A patch of exposed aromatic and aliphatic side chains bordered by glutamates poses a double problem: a binder must cover the nonpolar surface without stranding charged groups away from water. Here the patch belonged to a putative pterin-4-alpha-carbinolamine dehydratase from Limnohabitans, and the binder was a nanobody. All structures and changes in binding were computed, not measured.

Target sequence: MRAEKLNAAQIQEAVAKLDAWTLDTDTNTIEKTWTFDSFPTAMAFFAQAGALAERLDHHPEFLSTYTRMRVRLWTHDVNGLTHLDFELATAIDHLVATEFSQRVRSTEPPCA

Starting nanobody: EVQLVESGGGLVQPGGSLTLSCAASGFISSNVVMAWYRQAPGKKRELVAGITTSGIAIYMDSVKGRFTISRDNAKNSVYLQMNSLRAEDTAVYYCAAYELVGGKVNEYWGQGTLVTVSS

Computed backbone of the complex, before any changes:
Amino acid sequence: MRAEKLNAAQIQEAVAKLDAWTLDTDTNTIEKTWTFDSFPTAMAFFAQAGALAERLDHHPEFLSTYTRMRVRLWTHDVNGLTHLDFELATAIDHLVATEFSQRVRSTEPPCA
Amino acid sequence: EVQLVESGGGLVQPGGSLTLSCAASGFISSNVVMAWYRQAPGKKRELVAGITTSGIAIYMDSVKGRFTISRDNAKNSVYLQMNSLRAEDTAVYYCAAYELVGGKVNEYWGQGTLVTVSS
């Protein structure tokens, strides 16, 4: 079953349920940035988040800046956001909460 | 025990190409990031590129479009294809790997391979 593109109201409702993910309406993407306590921690996060993305067959864009890791999500097939993007965002938040909670220094967006 | 062995370094002219290889063994986790770092004389070691088990890659800005990281999981090997080489790419290149085991971040390093880009 292919995922359907969410409309603006659905997106706003879904983003409101996430923790500190931001919506970019110009690109129809959501993103979150973590700053970890060290670069090795950021790389370990990258390893685990990548494996999680593979299991869900839904692949984010990752941008690494030293101890910061930005994850950006959208669904290419519909050039927008689907429930899969929010499902993966939730799974990544859970990963951080269960495996990295004491290693996160901040989650501020890159444009804050 | 984890072992990382780099190869493929050498002398190359500006604009040339070189491929680095890193053979790995002994990882505990199946979810391992492998990476290339470099350290030029008198400078801090810096990340060049990293790649997940599934092939998701990240790059430092100065090498995007010139370098490509790739991985052969069957051979437990990672590669760095370096194109359009410049003098500032001269450095010792290190293979590194990262895994999470029982809540602990493990970091592993190879011995390094020298790349010299000179006119």
């Amino acid at each position: 079953m292919r995922a359907e593109k969410l409309n603006a109201a659905q997106i706003q409702e879904a983003v409101a349920k996430l923790d500190a993910w931001t919506l970019d309406t110009d690109t129809n993407t959501i993103e979150k940035t973590w700053t970890f306590d060290s670069f090795p921690t950021a790389m370990a996060f990258f390893a685990q988040a990548g494996a999680l993305a593979e299991r869900l067959d839904h692949h984010p864009e990752f941008l690494s800046t030293y101890t910061r890791m930005r994850v950006r999500l959208w669904t290419h097939d519909v050039n927008g956001l689907t429930h899969l993007d929010f499902e993966l965002a939730t799974a990544i938040d859970h990963l951080v909460a269960t495996e990295f909670s004491q290693r996160v220094r901040s989650t501020e967006p890159p444009c804050a | 025990e984890v072992q990382l062995v780099e190869s493929g370094g050498g002398l190359v002219q500006p604009g040339g190409s070189l491929t680095l290889s890193c053979a790995a063994s002994g990882f505990i986790s199946s979810n391992v990031v492998m990476a290339w770092y470099r350290q030029a004389p008198g400078k801090k070691r810096e990340l060049v590129a990293g790649i997940t088990t599934s092939g998701i890659a990240i790059y430092m800005d100065s090498v995007k479009g010139r370098f490509t990281i790739s991985r052969d999981n069957a051979k437990n090997s990672v590669y760095l294809q370096m194109n359009s080489l410049r003098a500032e790419d001269t450095a010792v290149y290190y293979c590194a790997a990262y895994e999470l085991v029982g809540g602990k971040v493990n970091e592993y390093w190879g011995q390094g391979t020298l790349v010299t880009v000179s006119s």

Numbering is sequential along each chain, not by an antibody scheme. Initially, CDR1 and CDR2 gathered around target Phe46, framework residues covered target Phe39, and CDR3 reached from target Pro40 to Arg103. Each trial mutated the best design so far, and its mutations were discarded unless the prediction improved.

## Trial 1: two aromatics and a valine

N31Y, I56V and E107F scored far below the starting design. Binder Ile56 had rested against target Phe46, Gly50 and Phe62, Glu107 against target Pro40, and Asn31 at the fringe. The variant could not be placed reliably, so lost coverage at 56 and crowding by the new rings were only possible explanations.

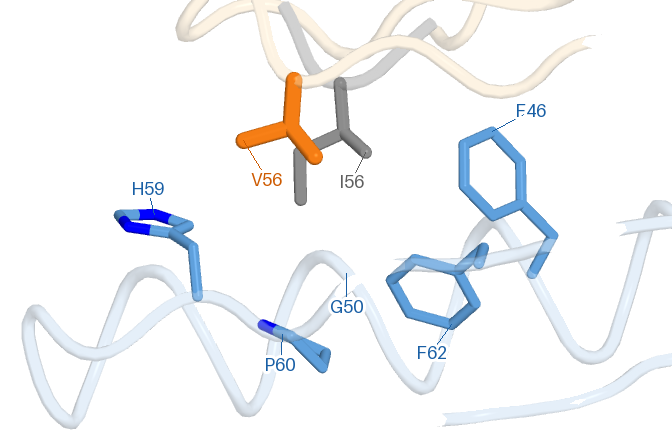
I56V, with the old side chain gray, the new one orange, and target Phe46, Gly50 and Phe62 blue. Throughout, dashed lines are the polar contacts of just the one model drawn; the text follows the consensus of the predictions, so the two can differ.

## Trial 2: larger side chains in CDR1 and CDR2

With V32F, S54K and A57M, predicted affinity was much lower. Binder Val32 and Ala57 had grazed target Ala47 and Phe46, while Ser54 lay against target Glu54. Lysine might have paired with that glutamate, but no dependable complex emerged, perhaps because of the added bulk.

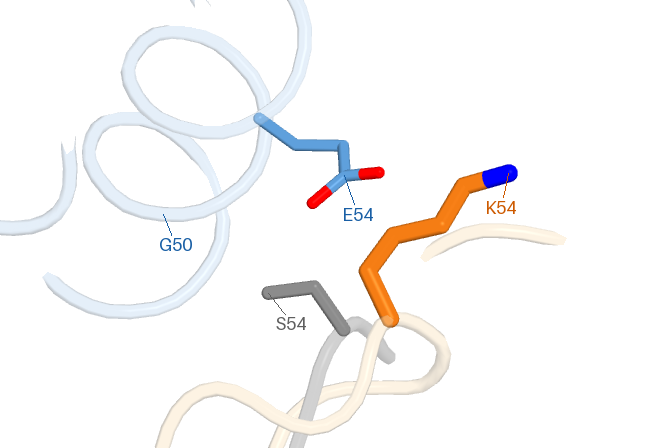
S54K beside target Gly50 and Glu54.

## Trial 3: polar replacements

The predicted effect of T52N, I56T and L100D was strongly negative. Binder Thr52 and Ile56 had covered target Phe46, and Leu100 had met target Gln48, Glu99 and Phe100. The new geometry was uncertain, but the set reduced nonpolar surface and may have brought two carboxylates together.

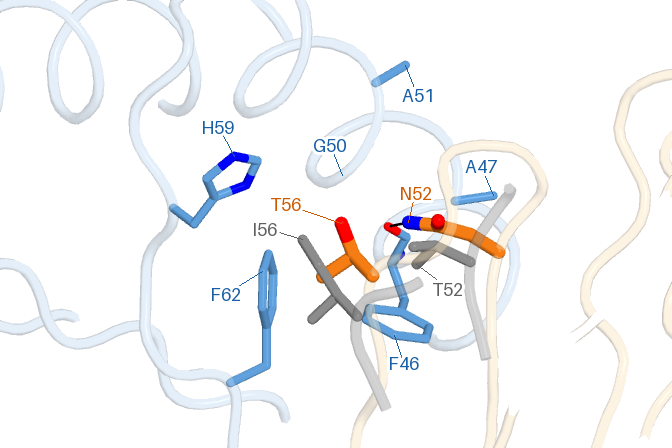
I56T and T52N near target Phe46, Gly50 and Phe62.

## Trial 4: acids in place of glycines

G50E, G103D and V105I underperformed badly in silico. Binder Gly50 had skimmed target Phe46, the Gly103 backbone had hydrogen-bonded to target Arg103, and Val105 had touched target Pro40, Thr41 and Ala44. A carboxylate buried beside the phenyl ring was a plausible cost, though no trustworthy arrangement was available to confirm it.

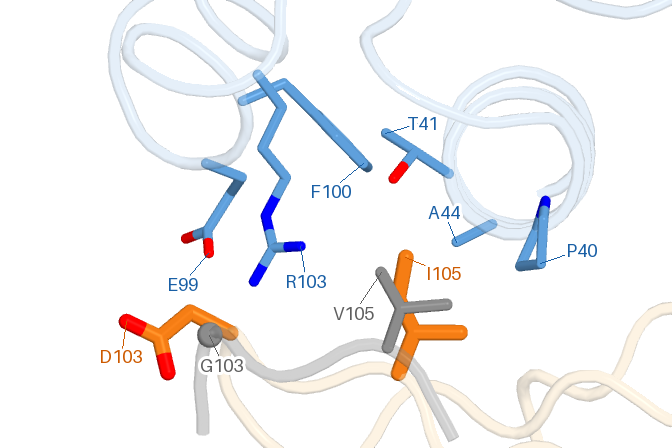
V105I and G103D overlaid on the earlier pose, with target Pro40, Ala44, Glu99 and Arg103.

## Trial 5: closely related side chains

N31D, T52S and I58L gave what was expected to be a weaker binder. Binder Ile58 had fitted among target Met43, Phe46 and Phe62, with Thr52 also against Phe46. Leucine moves a branch and serine loses a methyl, which may have loosened that fit, while Asp31 added a peripheral charge. The variant's contacts remained unresolved.

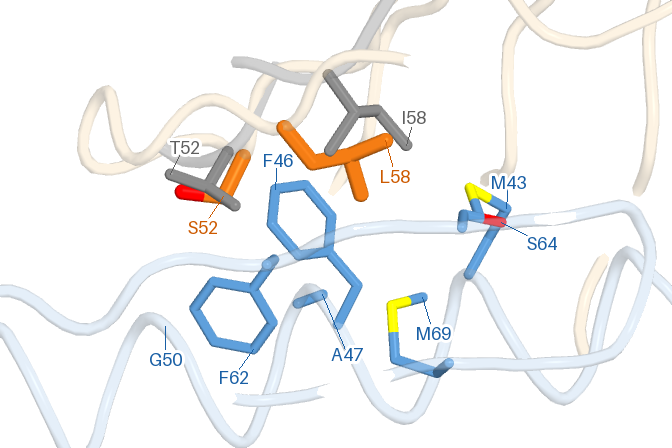
I58L and T52S with target Met43, Phe46 and Phe62.

## Trial 6: along CDR2

Predicted affinity fell sharply with T52I, S54D and I58L. Binder positions 52 and 58, both previously against target Phe46, changed shape, and an acid replaced the serine beside target Glu54. Charge repulsion could have compounded a poorer fit, although the model did not settle on a binding mode.

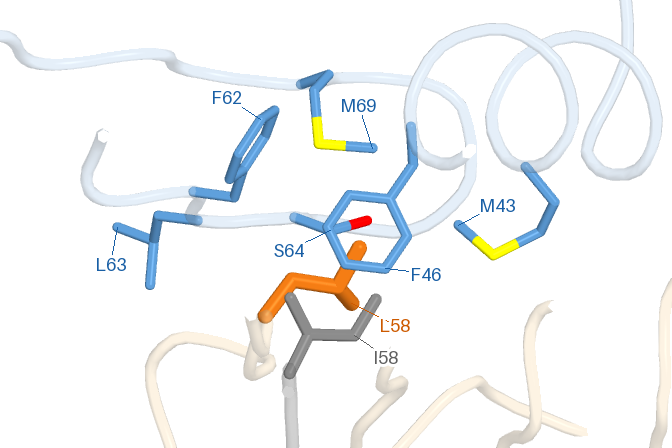
I58L among target Met43, Phe46, Phe62 and Met69.

## Trial 7: one mutation in each CDR

The V33I, I56Q and L100F variant scored far below the start. Binder Val33 had sat against target Phe46 and Ala47, possibly with little room to grow. Glutamine made the contact at binder position 56 polar, and phenylalanine enlarged that at 100. Without a credible docked structure, the contacts could not distinguish these effects.

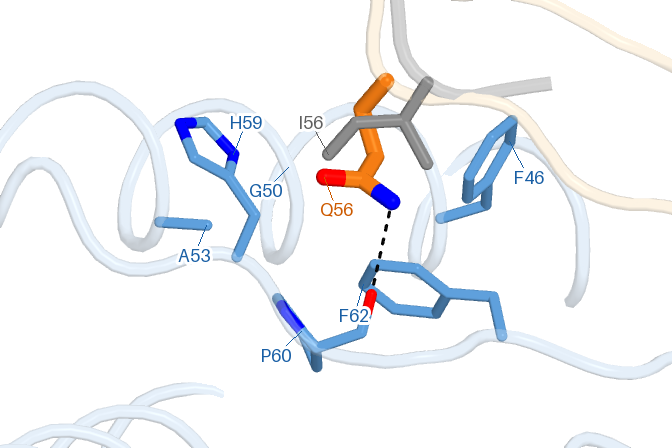
I56Q near target Phe46, Gly50, His59 and Phe62.

## Trial 8: replacing valines

V32S, V33F and V105Y had a large negative predicted effect. Binder Val33 and Val105 had lain close to the target helix, at Ala47 and Ala44 among others, with Val32 just reaching Ala47. Rings may have held the nanobody off this surface, though its new position could not be established.

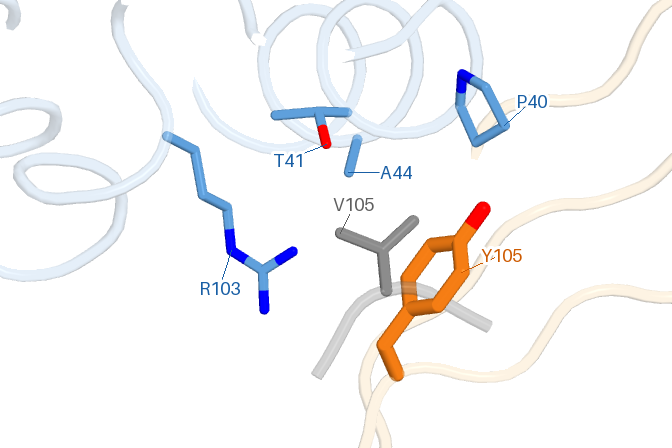
V105Y superimposed on the earlier pose, beside target Pro40, Thr41, Ala44 and Arg103.

## Trial 9: a methionine and a trimmed CDR3

Together, I58M, Y98V and L100G underperformed the start in silico. Binder Tyr98 had spanned target Phe39, Pro40 and Met43, a reach valine probably could not match. Glycine removed the Leu100 side chain, and methionine put a more flexible chain where Ile58 had met the target's aromatics. The resulting interface was poorly defined.

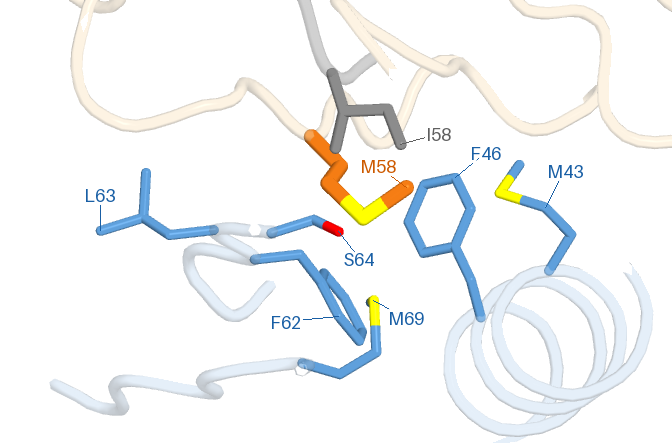
I58M with target Met43, Phe46, Phe62 and Leu63.

## Trial 10: a methionine and the periphery

Predicted affinity was lower for S29Y, I58M and E107A. Binder Ser29 had only brushed target Gln48, and Glu107 had leaned on target Pro40. Losing the branched Ile58 beside target Phe46 was again a suspect, but it was not tested alone, and the modelled placement was unreliable.

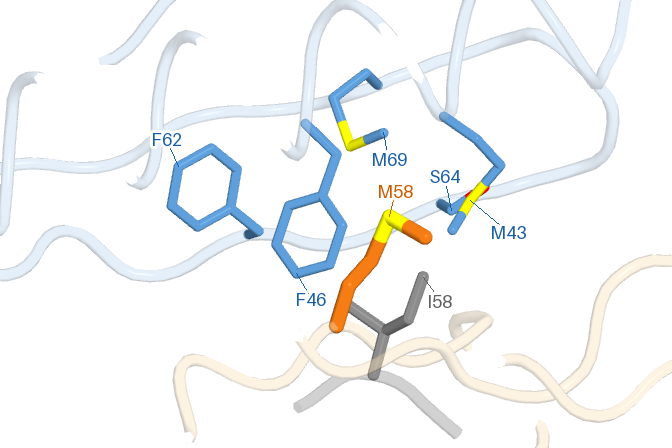
I58M near target Phe46, Phe62, Ser64 and Met69.

## Trial 11: glycine, asparagine and lysine

S54G, I56N and G103K scored above the starting design. Binder Asn56 retained isoleucine's contacts with target Phe46 and Gly50, gave up Phe62, and added hydrogen bonds to the target's Gly50 backbone and Glu54. Binder Gly54 touched that glutamate more lightly than serine had. At binder position 103, a backbone hydrogen bond to target Arg103 gave way to a lysine salt bridge with target Glu99.

The nanobody also shifted: its Lys44 reached target Tyr66, its Ile58 left target Met43 for Leu63 and Ser64, and CDR3 lost contact with target Thr41 and Phe100. Supplying partners to the acidic border probably outweighed those losses. All three mutations were carried forward.

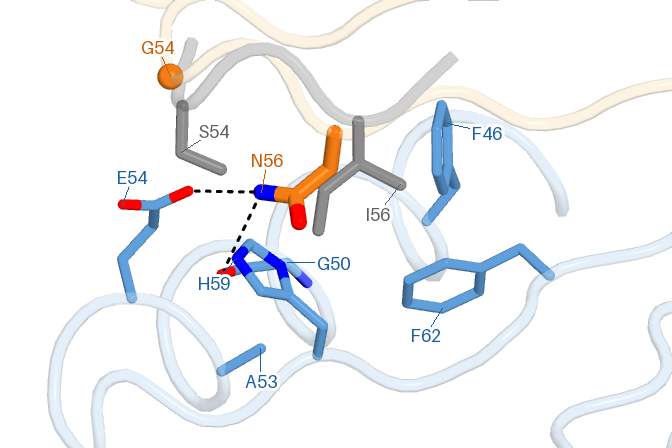
I56N and S54G with target Phe46, Gly50, Glu54 and His59.

## Trial 12: the flanks of CDR2

G50M, I58M and Y59Q fell far below the best design so far in predicted affinity. Binder Ile58 had nestled among target Phe46, Phe62, Leu63, Ser64 and Met69, while Tyr59 paired its backbone with target Ser64. Methionine at binder position 50, beside target Phe46, may have crowded this region, but no convincing complex was obtained.

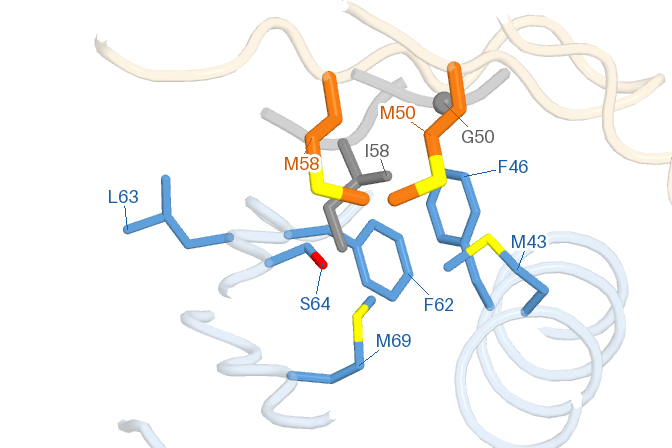
I58M and G50M amid target Met43, Phe46, Phe62 and Met69.

## Trial 13: an acid and branched side chains

The G50D, A57I and I58V variant was expected to be a much weaker binder. Binder Gly50 and Ala57 had both lightly touched target Phe46. Adding charge and bulk there, while shortening Ile58 against the target strand, could have spoiled the close approach. The new contacts could not be assigned.

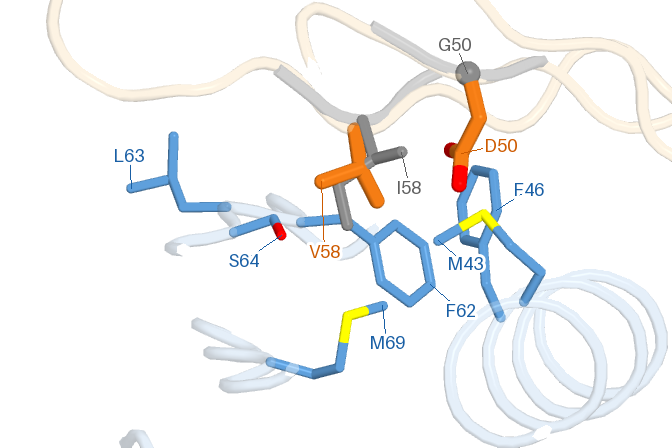
I58V and G50D laid onto the earlier pose, with target Phe46, Phe62 and Ser64.

## Trial 14: threonines and an isoleucine

The predicted effect of I28T, N31I and A57T was positive. Binder position 28 made no lasting target contact before or after, Ile31 lost asparagine's faint touch on target Ala47, and Thr57 skimmed target Phe46 and Phe62 as alanine had. Elsewhere, binder Val32 settled against target Ala47 and Leu100 against target Gln48. The mutated residues' own contacts did not explain the gain, though the loops may have adjusted. The set was kept.

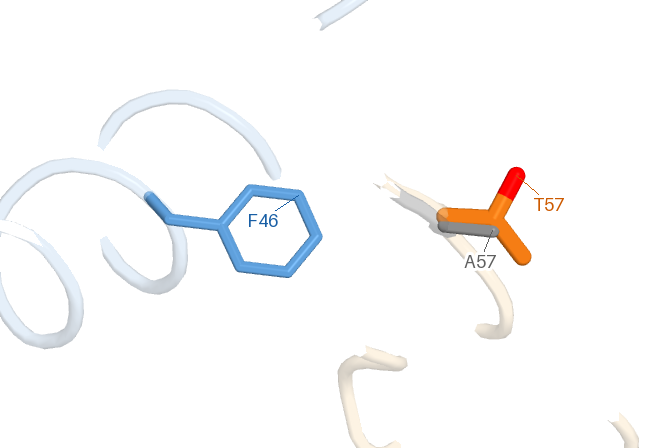
A57T beside target Phe46.

## Trial 15: a valine and two tyrosines replaced

V32I, Y59F and Y98K greatly underperformed the best design so far in silico. Binder Tyr98 had covered target Pro40 and Met43, Val32 had met target Ala47, and Tyr59 had bonded through its backbone to target Phe62 and Ser64. Phenylalanine can preserve backbone bonds, so a charged lysine on nonpolar surface seemed the likelier problem, although the variant's orientation was uncertain.

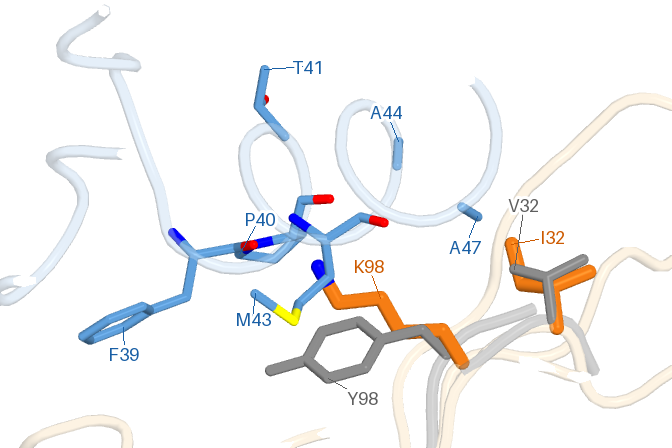
Y98K and V32I overlaid on the earlier pose, near target Pro40, Met43 and Ala47.

## Trial 16: aliphatic replacements

With G50L, T52A and Y98L, the design scored far below the best so far. Binder Thr52 had lain against target Phe46, with the binder's Gly50 just in reach, and Tyr98 against target Pro40 and Met43. No well-defined interface resulted. Since every replacement was nonpolar, shape seemed to matter as well as hydrophobicity.

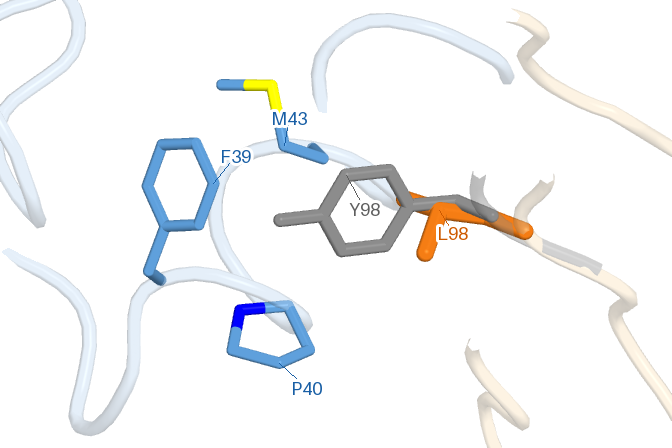
Y98L with target Phe39, Pro40 and Met43.

## Trial 17: serine, phenylalanine and arginine

Predicted affinity was higher with N56S, Y59F and E99R. Binder Asn56 had hydrogen-bonded to target Gly50, Glu54 and His59. Serine stayed against target Phe46 and concentrated on Glu54, bonding through both backbone and side chain. Binder Thr52 gained a hydrogen bond to the same glutamate, and Lys64 reached target Glu61.

Binder Phe59 preserved the backbone pairing with target Phe62 and Ser64. Binder position 99 had no persistent contact in either form, though reversing its charge may have suited the acidic site. Closer coordination of target Glu54 was another plausible benefit, and the three mutations were retained together.

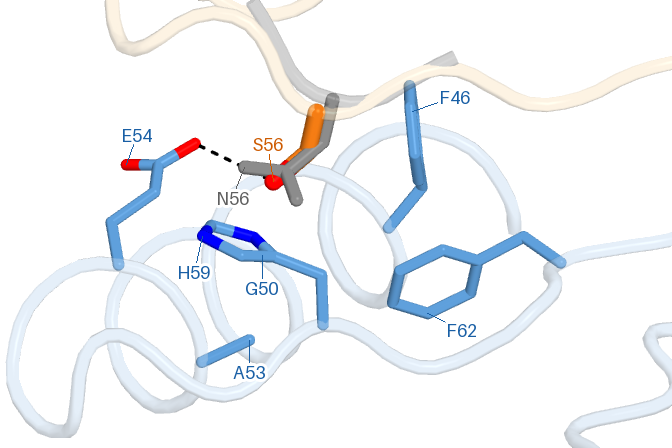
N56S with target Phe46, Gly50, Glu54 and His59.

## Trial 18: two reversions and an amide

F59Y, K103G and E107Q had a strongly negative predicted effect relative to the best design so far. Binder Tyr59 kept the backbone pairing, and Gln107 grazed target Phe39 and Pro40 as glutamate had. Gly103, however, lost the salt bridge to target Glu99 and made no stable contact instead, which was the most visible candidate for the drop.

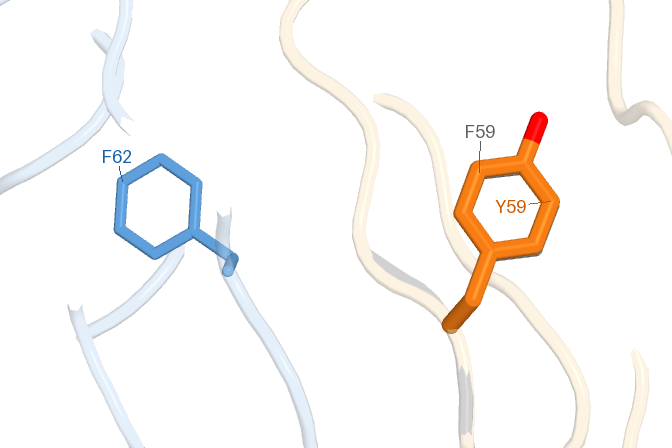
F59Y beside target Phe62.

## Trial 19: three reversions

G54S, F59Y and K103G scored far below the best design so far. The salt bridge to target Glu99 disappeared again, leaving binder Gly103 just brushing target Arg103. Binder Ser54 lightly touched target Gly50 and Glu54, while Thr52 and the Ser56 backbone lost their bonds to that glutamate. Binder Tyr59 paired only with target Ser64, and Leu47 left target Met43. This supported a role for Lys103, although F59Y accompanied its removal both times.

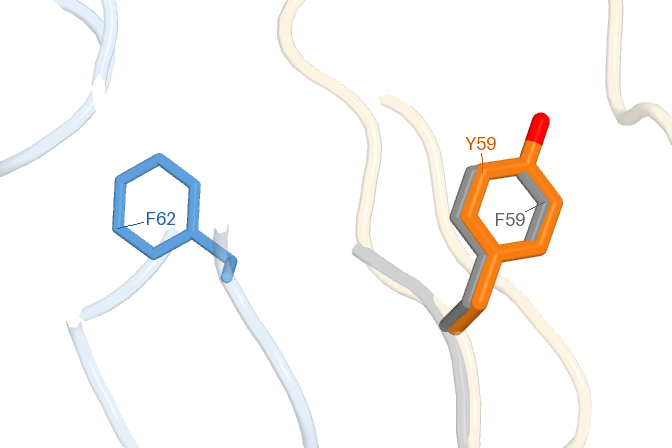
F59Y shown with target Phe62.

## What this target wants

The best design came from trial 17 and scored far above the start. It carried I28T, N31I, S54G, I56S (by way of asparagine), A57T, Y59F, E99R and G103K.

Final nanobody: EVQLVESGGGLVQPGGSLTLSCAASGFTSSIVVMAWYRQAPGKKRELVAGITTGGSTIFMDSVKGRFTISRDNAKNSVYLQMNSLRAEDTAVYYCAAYRLVGKKVNEYWGQGTLVTVSS

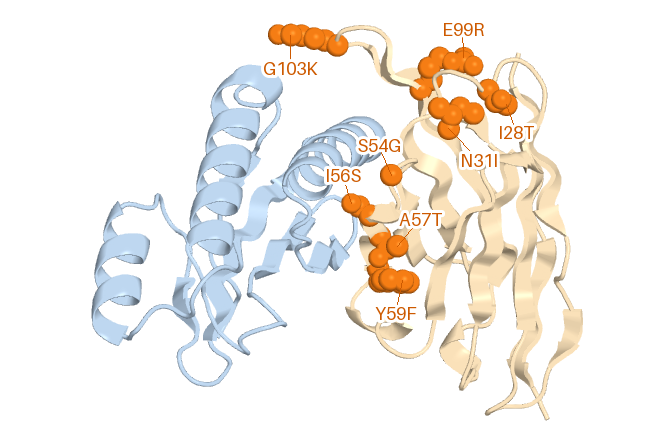
The final complex, with the target pale blue, the binder pale orange and side chains that differ from the start as orange spheres.

The predictions favored a closely fitted nonpolar centre: binder Val33, Thr52 and branched Ile58 around target Phe46, a glycine at binder position 50, and aromatic Tyr98 with compact Val105 over target Pro40. Alongside it, the backbone of binder residue 59 paired with the target strand, as either tyrosine or phenylalanine.

At the acidic border, they favored small hydrogen-bond donors at binder positions 52 and 56 for target Glu54, with glycine at binder position 54, and a lysine at 103 for target Glu99. The final model also had framework salt bridges, from binder Asp61 to target Arg70 and from binder Lys64 to target Glu61.

They disfavored sets that enlarged binder positions 33, 50 or 105, replaced Ile58 or Tyr98, removed Lys103, or put acids near the target's Phe46 or its glutamates. Because mutations always came in groups, each single-position preference remained an inference.